Scientist: The target is a globin domain-containing protein from Roseobacteraceae: MPSSHQIVAVRRSFLLASSRDDALVANFYGLLFSENPGLRAIFPQDMRGQHSKLKDMLQTALTSLHTPRALIAPLKALGARHQGYGARPEHYPVVASTLIATLREATGPLWTEETEDAWSAVLGFVAEHMIAGAKEAAAAA

The starting nanobody, numbered sequentially along its chain, is: EVQLVESGGGVVQPGGSLRLSCVASRIDFRYATMAWYRQTPGNQRDWLATIISRRYAFYADSVKGRFTVSRDNAKNTVYLQMNSLRPEDTALYYCRDFNNGYWGQGTLVTVSS

Here is the predicted structure of the unmutated complex.
């Protein structure tokens, strides 16, 4: 579970990054696919919907961090869908680190080690429950 | 250019423990995402663990609870502590600097009686 200090750091840095860079999500996917070209195949040809889904998911997650148990079921459902697309457990750290790198670039010198740790904790929580949802879906099939 | 040097491999009995090290140079190690993989003959490299911060790590199911990844940023080093080793853990072990896609040269771990 992320701490209250980590939740504050994540919310603050996301607002800063978003205010400075309207292309934040596009930059994320650009970096993800340039460093991991094999991942492109598990995403749709038209990425406009994926940009919107990621932005909405981040905003929803950040809004709900004060009640993180409310995110568990949606995150498990999201993980189950991504397994159907070919996502594997080793992909989740790739996505998390790419998002962190994107946010770090958008905030520049204001990015701190505390901010890095806070995003790692939040994205670790997200990935944990997505992976668990994917495993539950595989077991039920 | 980035250089990754693994060390600490060797021969160990089943049930034993071993700690691998990977020293990185010429990267900003504070923010480096570091991973461990292993490879047996005739197979692709298998992902084992990734550390995305000083304390946040992800593990493959096959090693969860037995292997622990950690890092020491002052020494530019990532570690893999391997406990309760089994003969099927015999492999060439690689570290990877995920942000730059670099691989080390590997260190051999042999688990045999």
């Amino acid at each position: 579970m992320p701490s209250s200090h980590q939740i504050v750091a994540v919310r603050r840095s996301f607002l800063l990054a978003s205010s400075r860079d309207d292309a934040l999500v596009a930059n994320f996917y650009g970096l993800l696919f340039s460093e991991n070209p094999g991942l492109r195949a598990i995403f749709p040809q038209d990425m406009r919907g994926q940009h919107s889904k990621l932005k909405d998911m981040l905003q929803t997650a950040l809004t709900s961090l004060h009640t993180p148990r409310a995110l568990i079921a949606p995150l498990k459902a999201l993980g189950a869908r991504h397994q159907g697309y070919g996502a594997r457990p080793e992909h989740y750290p790739v996505v998390a680190s790419t998002l962190i790198a994107t946010l770090r670039e958008a905030t520049g010198p204001l990015w701190t080690e505390e901010t890095e740790d806070a995003w790692s904790a939040v994205l670790g929580f997200v990935a944990e429950h997505m992976i668990a949802g994917a495993k539950e879906a595989a077991a039920a099939a | 250019e980035v250089q990754l040097v693994e060390s600490g491999g060797g021969v160990v009995q089943p049930g034993g423990s071993l700690r691998l090290s990977c020293v990185a140079s010429r990267i900003d190690f504070r923010y480096a995402t570091m991973a461990w993989y292993r490879q047996t003959p005739g197979n692709q490299r298998d992902w084992l663990a990734t550390i995305i911060s000083r304390r946040y790590a992800f593990y493959a199911d096959s090693v969860k609870g037995r292997f622990t990844v950690s890092r020491d940023n002052a020494k530019n080093t990532v570690y893999l502590q391997m406990n309760s080793l089994r003969p099927e853990d015999t492999a060439l072990y690689y570290c990877r600097d995920f942000n730059n896609g670099y691989w080390g040269q590997g260190t051999l771990v042999t688990v045999s009686s």

Colleague: All the structures and binding outcomes we discuss come from computation, and none is a measurement.

Scientist: The first round makes Thr50Leu in the binder's CDR2. Is it predicted to outperform the starting design at binding?

Colleague: No, it underperforms by a wide margin, so we keep the starting design. Thr50 rests against Pro93 in a target helix, whereas the leucine variant cannot be placed on the target with confidence. The longer side chain may simply not fit there.

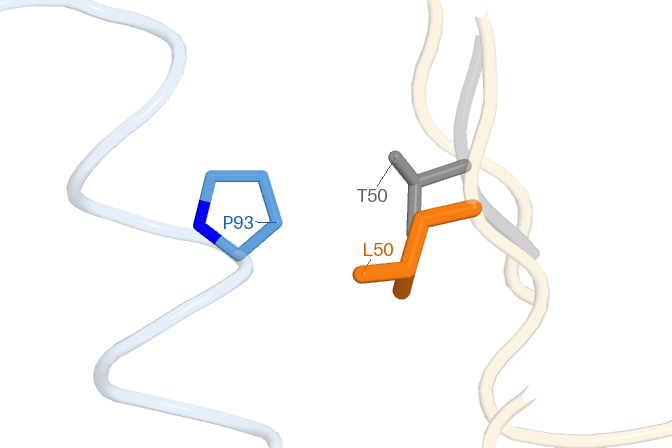
Thr50Leu beside target Pro93, with the old side chain gray, the new one orange and target residues blue. Throughout, dashed lines are the polar contacts of just the one model drawn; the description keeps to bonds found in a majority of the models.

Scientist: Would you expect Phe98Leu, in CDR3, to destabilise the complex?

Colleague: No, the complex is likely stabilised, and this variant becomes the current lead. Phe98 lies against the target's Val94, while leucine only grazes Val94 and Glu35. Lighter contact doesn't explain a gain, though a smaller group might let the rest of the interface settle more comfortably.

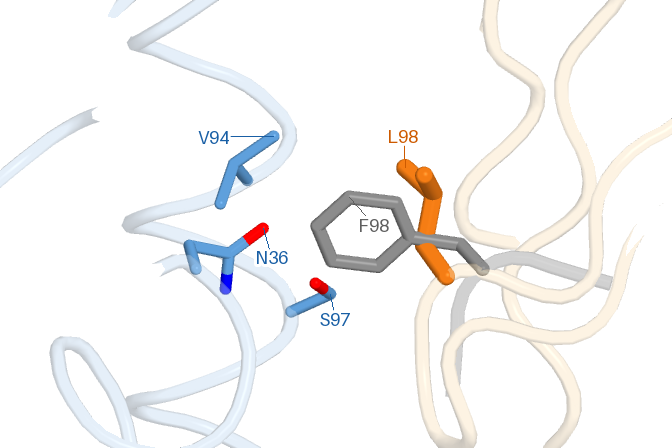
Phe98Leu with target Asn36, Val94 and Ser97.

Scientist: Does Tyr31Phe, in CDR1, show enhanced predicted affinity over the current lead?

Colleague: No, it is comparable, so tyrosine stays. Both rings sit against the target's Arg104, Trp111 and Glu116, and phenylalanine also touches Glu113. The two differ only by a hydroxyl, so in this setting the ring seems to do most of the work.

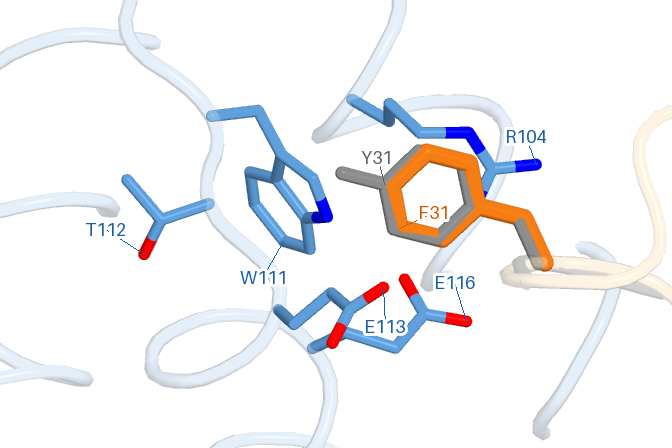
Tyr31Phe with target Arg104, Trp111, Glu113 and Glu116.

Scientist: Does Ile52Ser, in CDR2, outperform the current lead in modelled binding?

Colleague: No, it does far worse and is dropped. Ile52 bridges the target's Pro93 and Ser120, and with serine no reliable binding arrangement emerges. A small polar residue probably leaves empty the space that isoleucine's branched hydrocarbon fills.

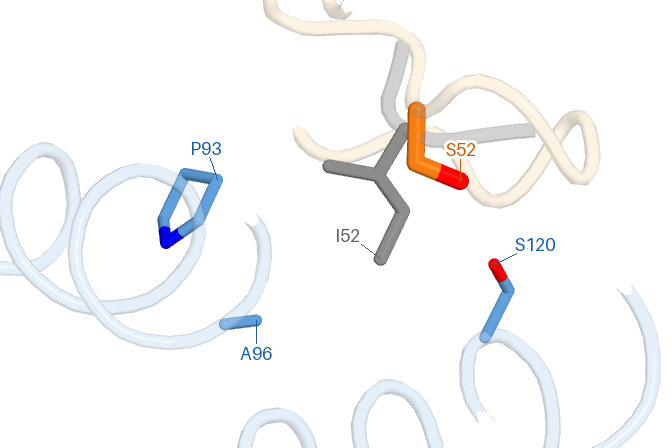
Ile52Ser laid onto the earlier design's pose, with target Pro93, Ala96 and Ser120.

Scientist: Arg96Glu reverses a charge in CDR3. Would you expect that to destabilise the complex?

Colleague: No, stability likely stays the same, and we keep arginine. Neither residue makes lasting contact with the target, which may be why such a sharp chemical change matters so little.

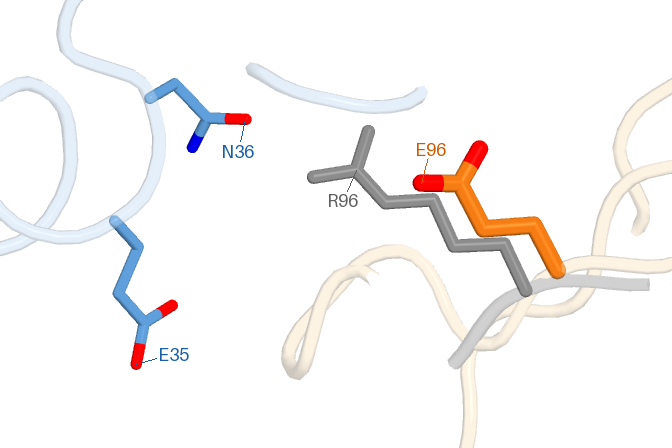
Arg96Glu with target Glu35 and Asn36.

Scientist: Is Arg54Lys, in CDR2, predicted to enhance affinity?

Colleague: No, the two are comparable, and Arg54 remains. Arginine forms salt bridges with the target's Glu113 and Asp117, while lysine holds no consistent contact. Those bridges apparently add little, or else keeping a positive charge near the acidic patch is enough.

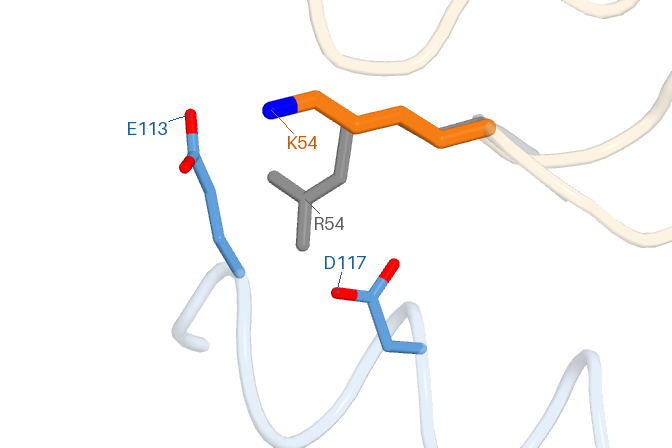
Arg54Lys with target Glu113 and Asp117.

Scientist: Does Thr33Leu, in CDR1, outperform the current lead in computed binding?

Colleague: Yes, it does, and it takes over as lead, carrying Leu98 with it. Threonine touches only the target's Ser97, but leucine also reaches Val94, a natural partner for a hydrophobic side chain. That extra coverage plausibly helps.

Other binder residues adjust too. Arg54 now leans on target Glu113, Tyr56 hydrogen-bonds to the backbone of target Gly124, and Phe58 meets target Tyr92. Meanwhile, Tyr31 loses touch with target Trp111.

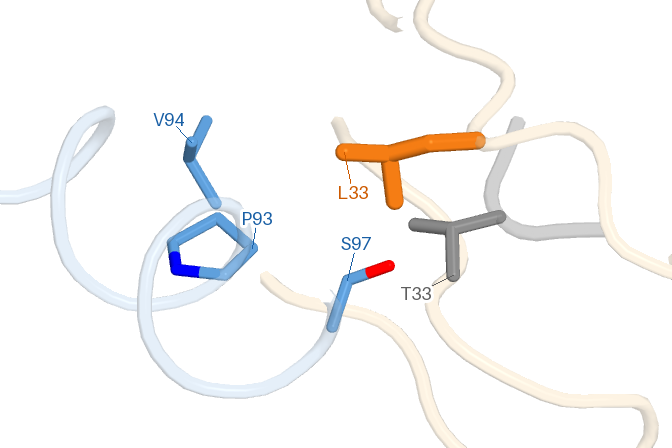
Thr33Leu with target Pro93, Val94 and Ser97.

Scientist: With Leu33 in place, would you expect Tyr31Phe to destabilise the complex?

Colleague: Yes, it is likely destabilised, so Tyr31 stays. Here tyrosine contacts the target's Arg104 and Glu116, and phenylalanine keeps only Arg104. This substitution was neutral earlier, so the hydroxyl may matter more when the ring lacks support from target Trp111.

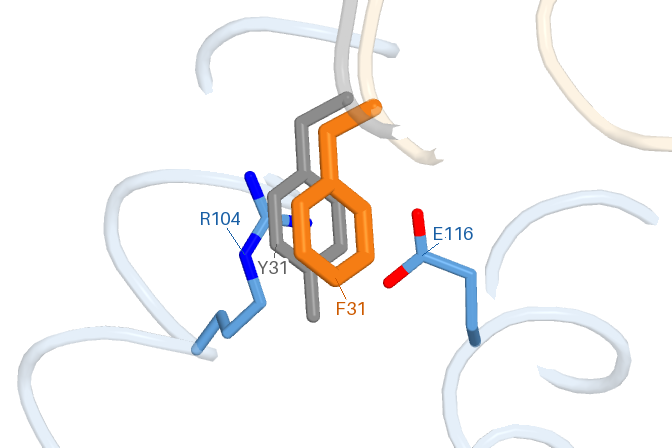
Tyr31Phe with target Arg104 and Glu116.

Scientist: Does Phe58Ile, in CDR2, show enhanced affinity in the predictions?

Colleague: No, affinity is diminished, and we keep phenylalanine. Its ring spans the target's Tyr92, Pro93 and Ala127, while isoleucine reaches only Pro93. The binder's Tyr56 also loses both its packing and its hydrogen bond with target Gly124. This patch seems to need a broad side chain, beyond mere hydrophobicity.

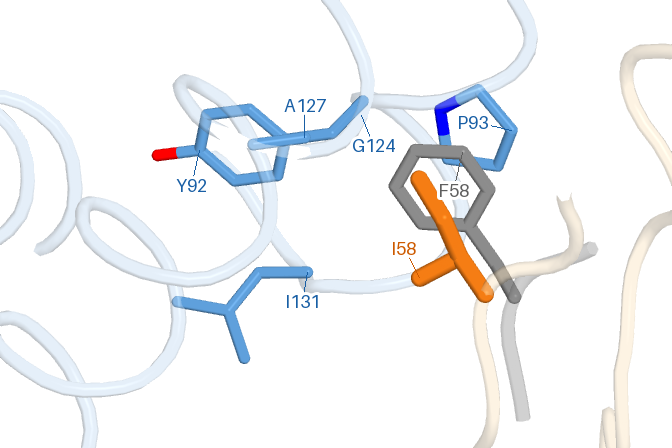
Phe58Ile with target Tyr92, Pro93, Gly124 and Ala127.

Scientist: Is Tyr56Thr, also in CDR2, predicted to bind better than the current lead?

Colleague: Yes, it outperforms it and is carried forward. Tyrosine lies over the target's Ser120 and Gly124, hydrogen-bonding to the Gly124 backbone. Threonine keeps only the Ser120 contact, and the binder's Arg54 stops leaning on target Glu113. Those losses don't account for the improvement, though a compact residue may sit more easily against this helix.

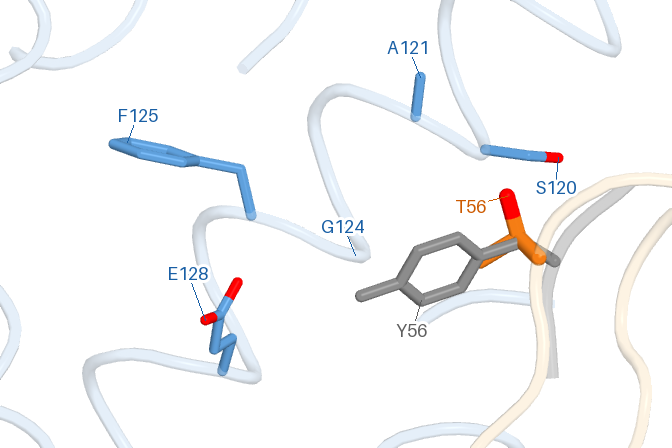
Tyr56Thr with target Ser120, Ala121 and Gly124.

Scientist: Would you expect Ser53Gly, in the same loop, to destabilise the complex?

Colleague: No, it is likely stabilised, and this is the new lead. Serine just brushes the target's Asp117 and Ser120, whereas glycine makes a backbone hydrogen bond to Ser120. The binder also gains contacts from Arg30 to target Glu113 and from Tyr31 to target Trp111, plus a backbone hydrogen bond from Arg54 to target Asp117. Flexible and without a side chain, glycine probably lets the loop nestle against the helix.

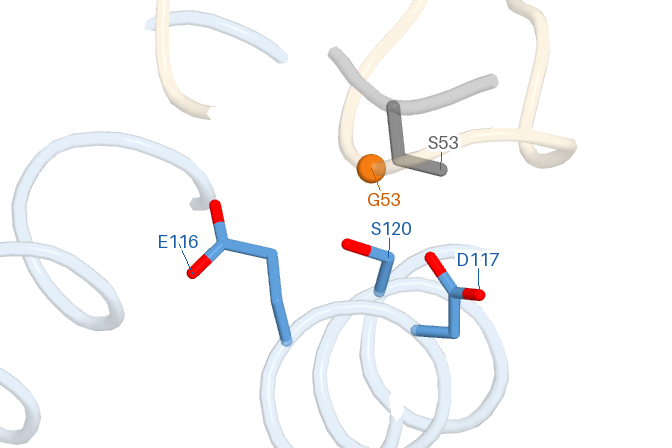
Ser53Gly with target Glu116, Asp117 and Ser120.

Scientist: Does Gly53Pro enhance predicted affinity over that lead?

Colleague: No, it is greatly diminished, so glycine stays. Gly53 bonds to target Ser120 through its backbone, but the proline variant finds no dependable placement. Proline adds bulk, restricts the backbone and has no amide hydrogen to donate, any of which could spoil a close approach.

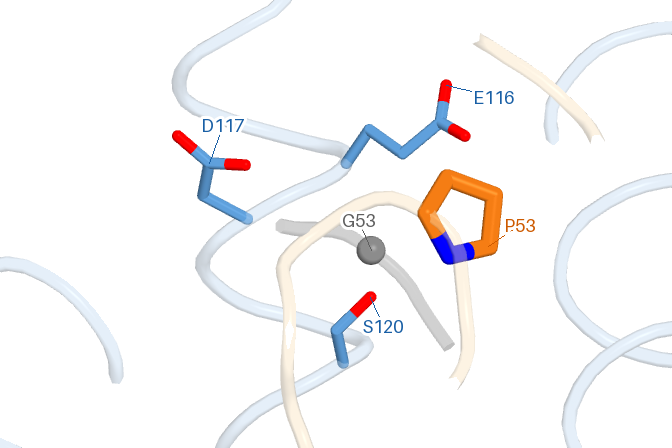
Gly53Pro with target Glu116, Asp117 and Ser120.

Scientist: Now that the lead has Thr56 and Gly53, does Tyr31Phe outperform it in modelled binding?

Colleague: No, they perform alike, and tyrosine is retained. Both rings contact the target's Arg104, Trp111 and Glu116, with phenylalanine adding Glu113. This fits the idea that the hydroxyl is dispensable when the ring reaches Trp111.

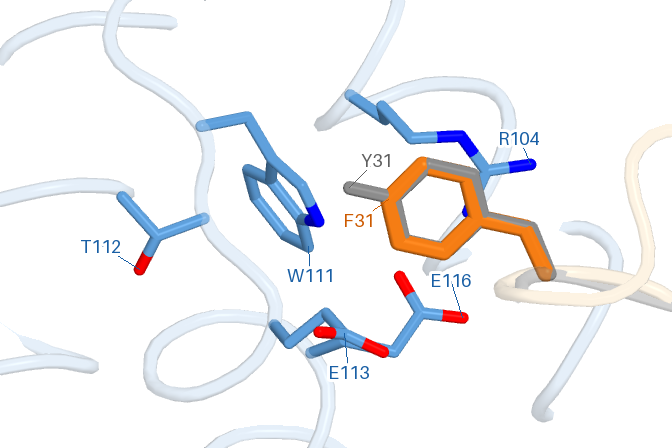
Tyr31Phe with target Arg104, Trp111, Glu113 and Glu116.

Scientist: Would you expect Ile52Pro to destabilise the complex?

Colleague: Yes, it is likely destabilised severely, and the lead is unchanged. Isoleucine still bridges the target's Pro93 and Ser120, while the proline variant's position is uncertain. Although nonpolar, proline lacks isoleucine's reach and may also distort CDR2.

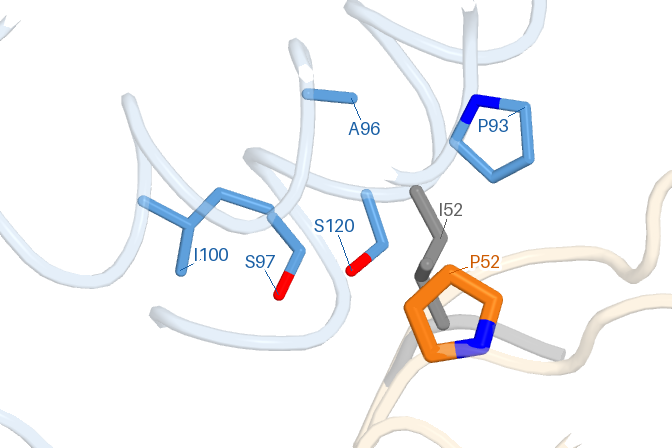
Ile52Pro laid onto the earlier design's pose, with target Pro93, Ala96, Ile100 and Ser120.

Scientist: And does Ile52Ser enhance predicted affinity in the current lead?

Colleague: No, it is again sharply diminished, so Ile52 stays. As before, swapping out the residue that spans target Pro93 and Ser120 leaves no convincing complex. The gains elsewhere don't appear to compensate for losing its hydrophobic bulk.

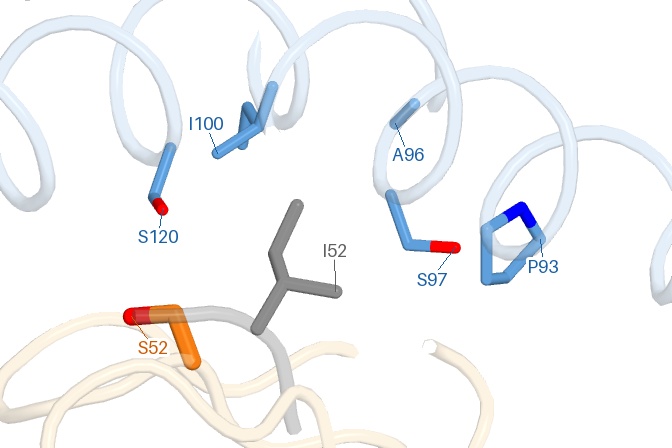
Ile52Ser with target Pro93, Ala96, Ile100 and Ser120.

Scientist: Which design comes out best overall?

Colleague: The one combining Thr33Leu, Ser53Gly, Tyr56Thr and Phe98Leu. It is predicted to bind far better than the starting design, with a confidently modelled interface.

Its sequence is: EVQLVESGGGVVQPGGSLRLSCVASRIDFRYALMAWYRQTPGNQRDWLATIIGRRTAFYADSVKGRFTVSRDNAKNTVYLQMNSLRPEDTALYYCRDLNNGYWGQGTLVTVSS

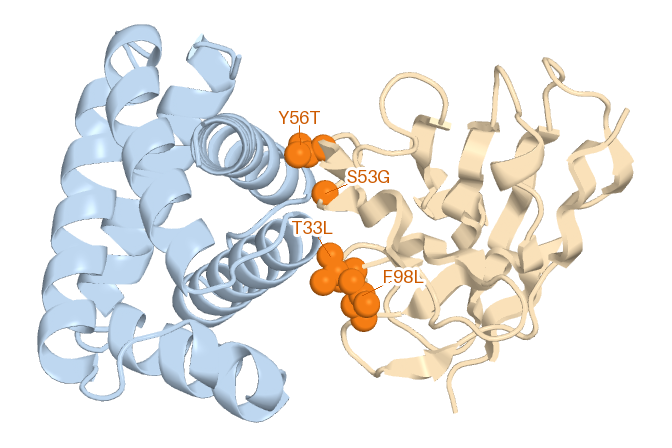
The whole final complex, with the target pale blue, the binder pale orange and side chains that differ from the start as orange spheres.

Scientist: So what does this target want from a binder?

Colleague: The predictions favor a snug fit around the target's Pro93, supplied by a compact Thr50, a branched hydrophobic Ile52 and an aromatic Phe58 on the binder. They also favor leucine at 33 to cover target Val94 and Ser97, and leucine over phenylalanine at 98.

Along the target helix carrying Asp117 and Ser120, they favor small residues at binder positions 53 and 56. Glycine at 53 permits backbone hydrogen bonding, and in the final model Thr56 hydrogen-bonds to the backbone of target Ser120 and Ala121. At binder position 31, a ring against target Arg104, Trp111 and Glu116 works well, with tyrosine the safer choice.

The binder's Trp47 covers target Pro89 and Glu90, Arg55 pairs with target Asp117, and Asp61 pairs with target Lys135, but those positions are untested. Lysine at binder position 54 and glutamate at 96 make little difference. What the predictions argue against is leucine at 50, serine or proline at 52, proline at 53, and trading the ring at 58 for isoleucine.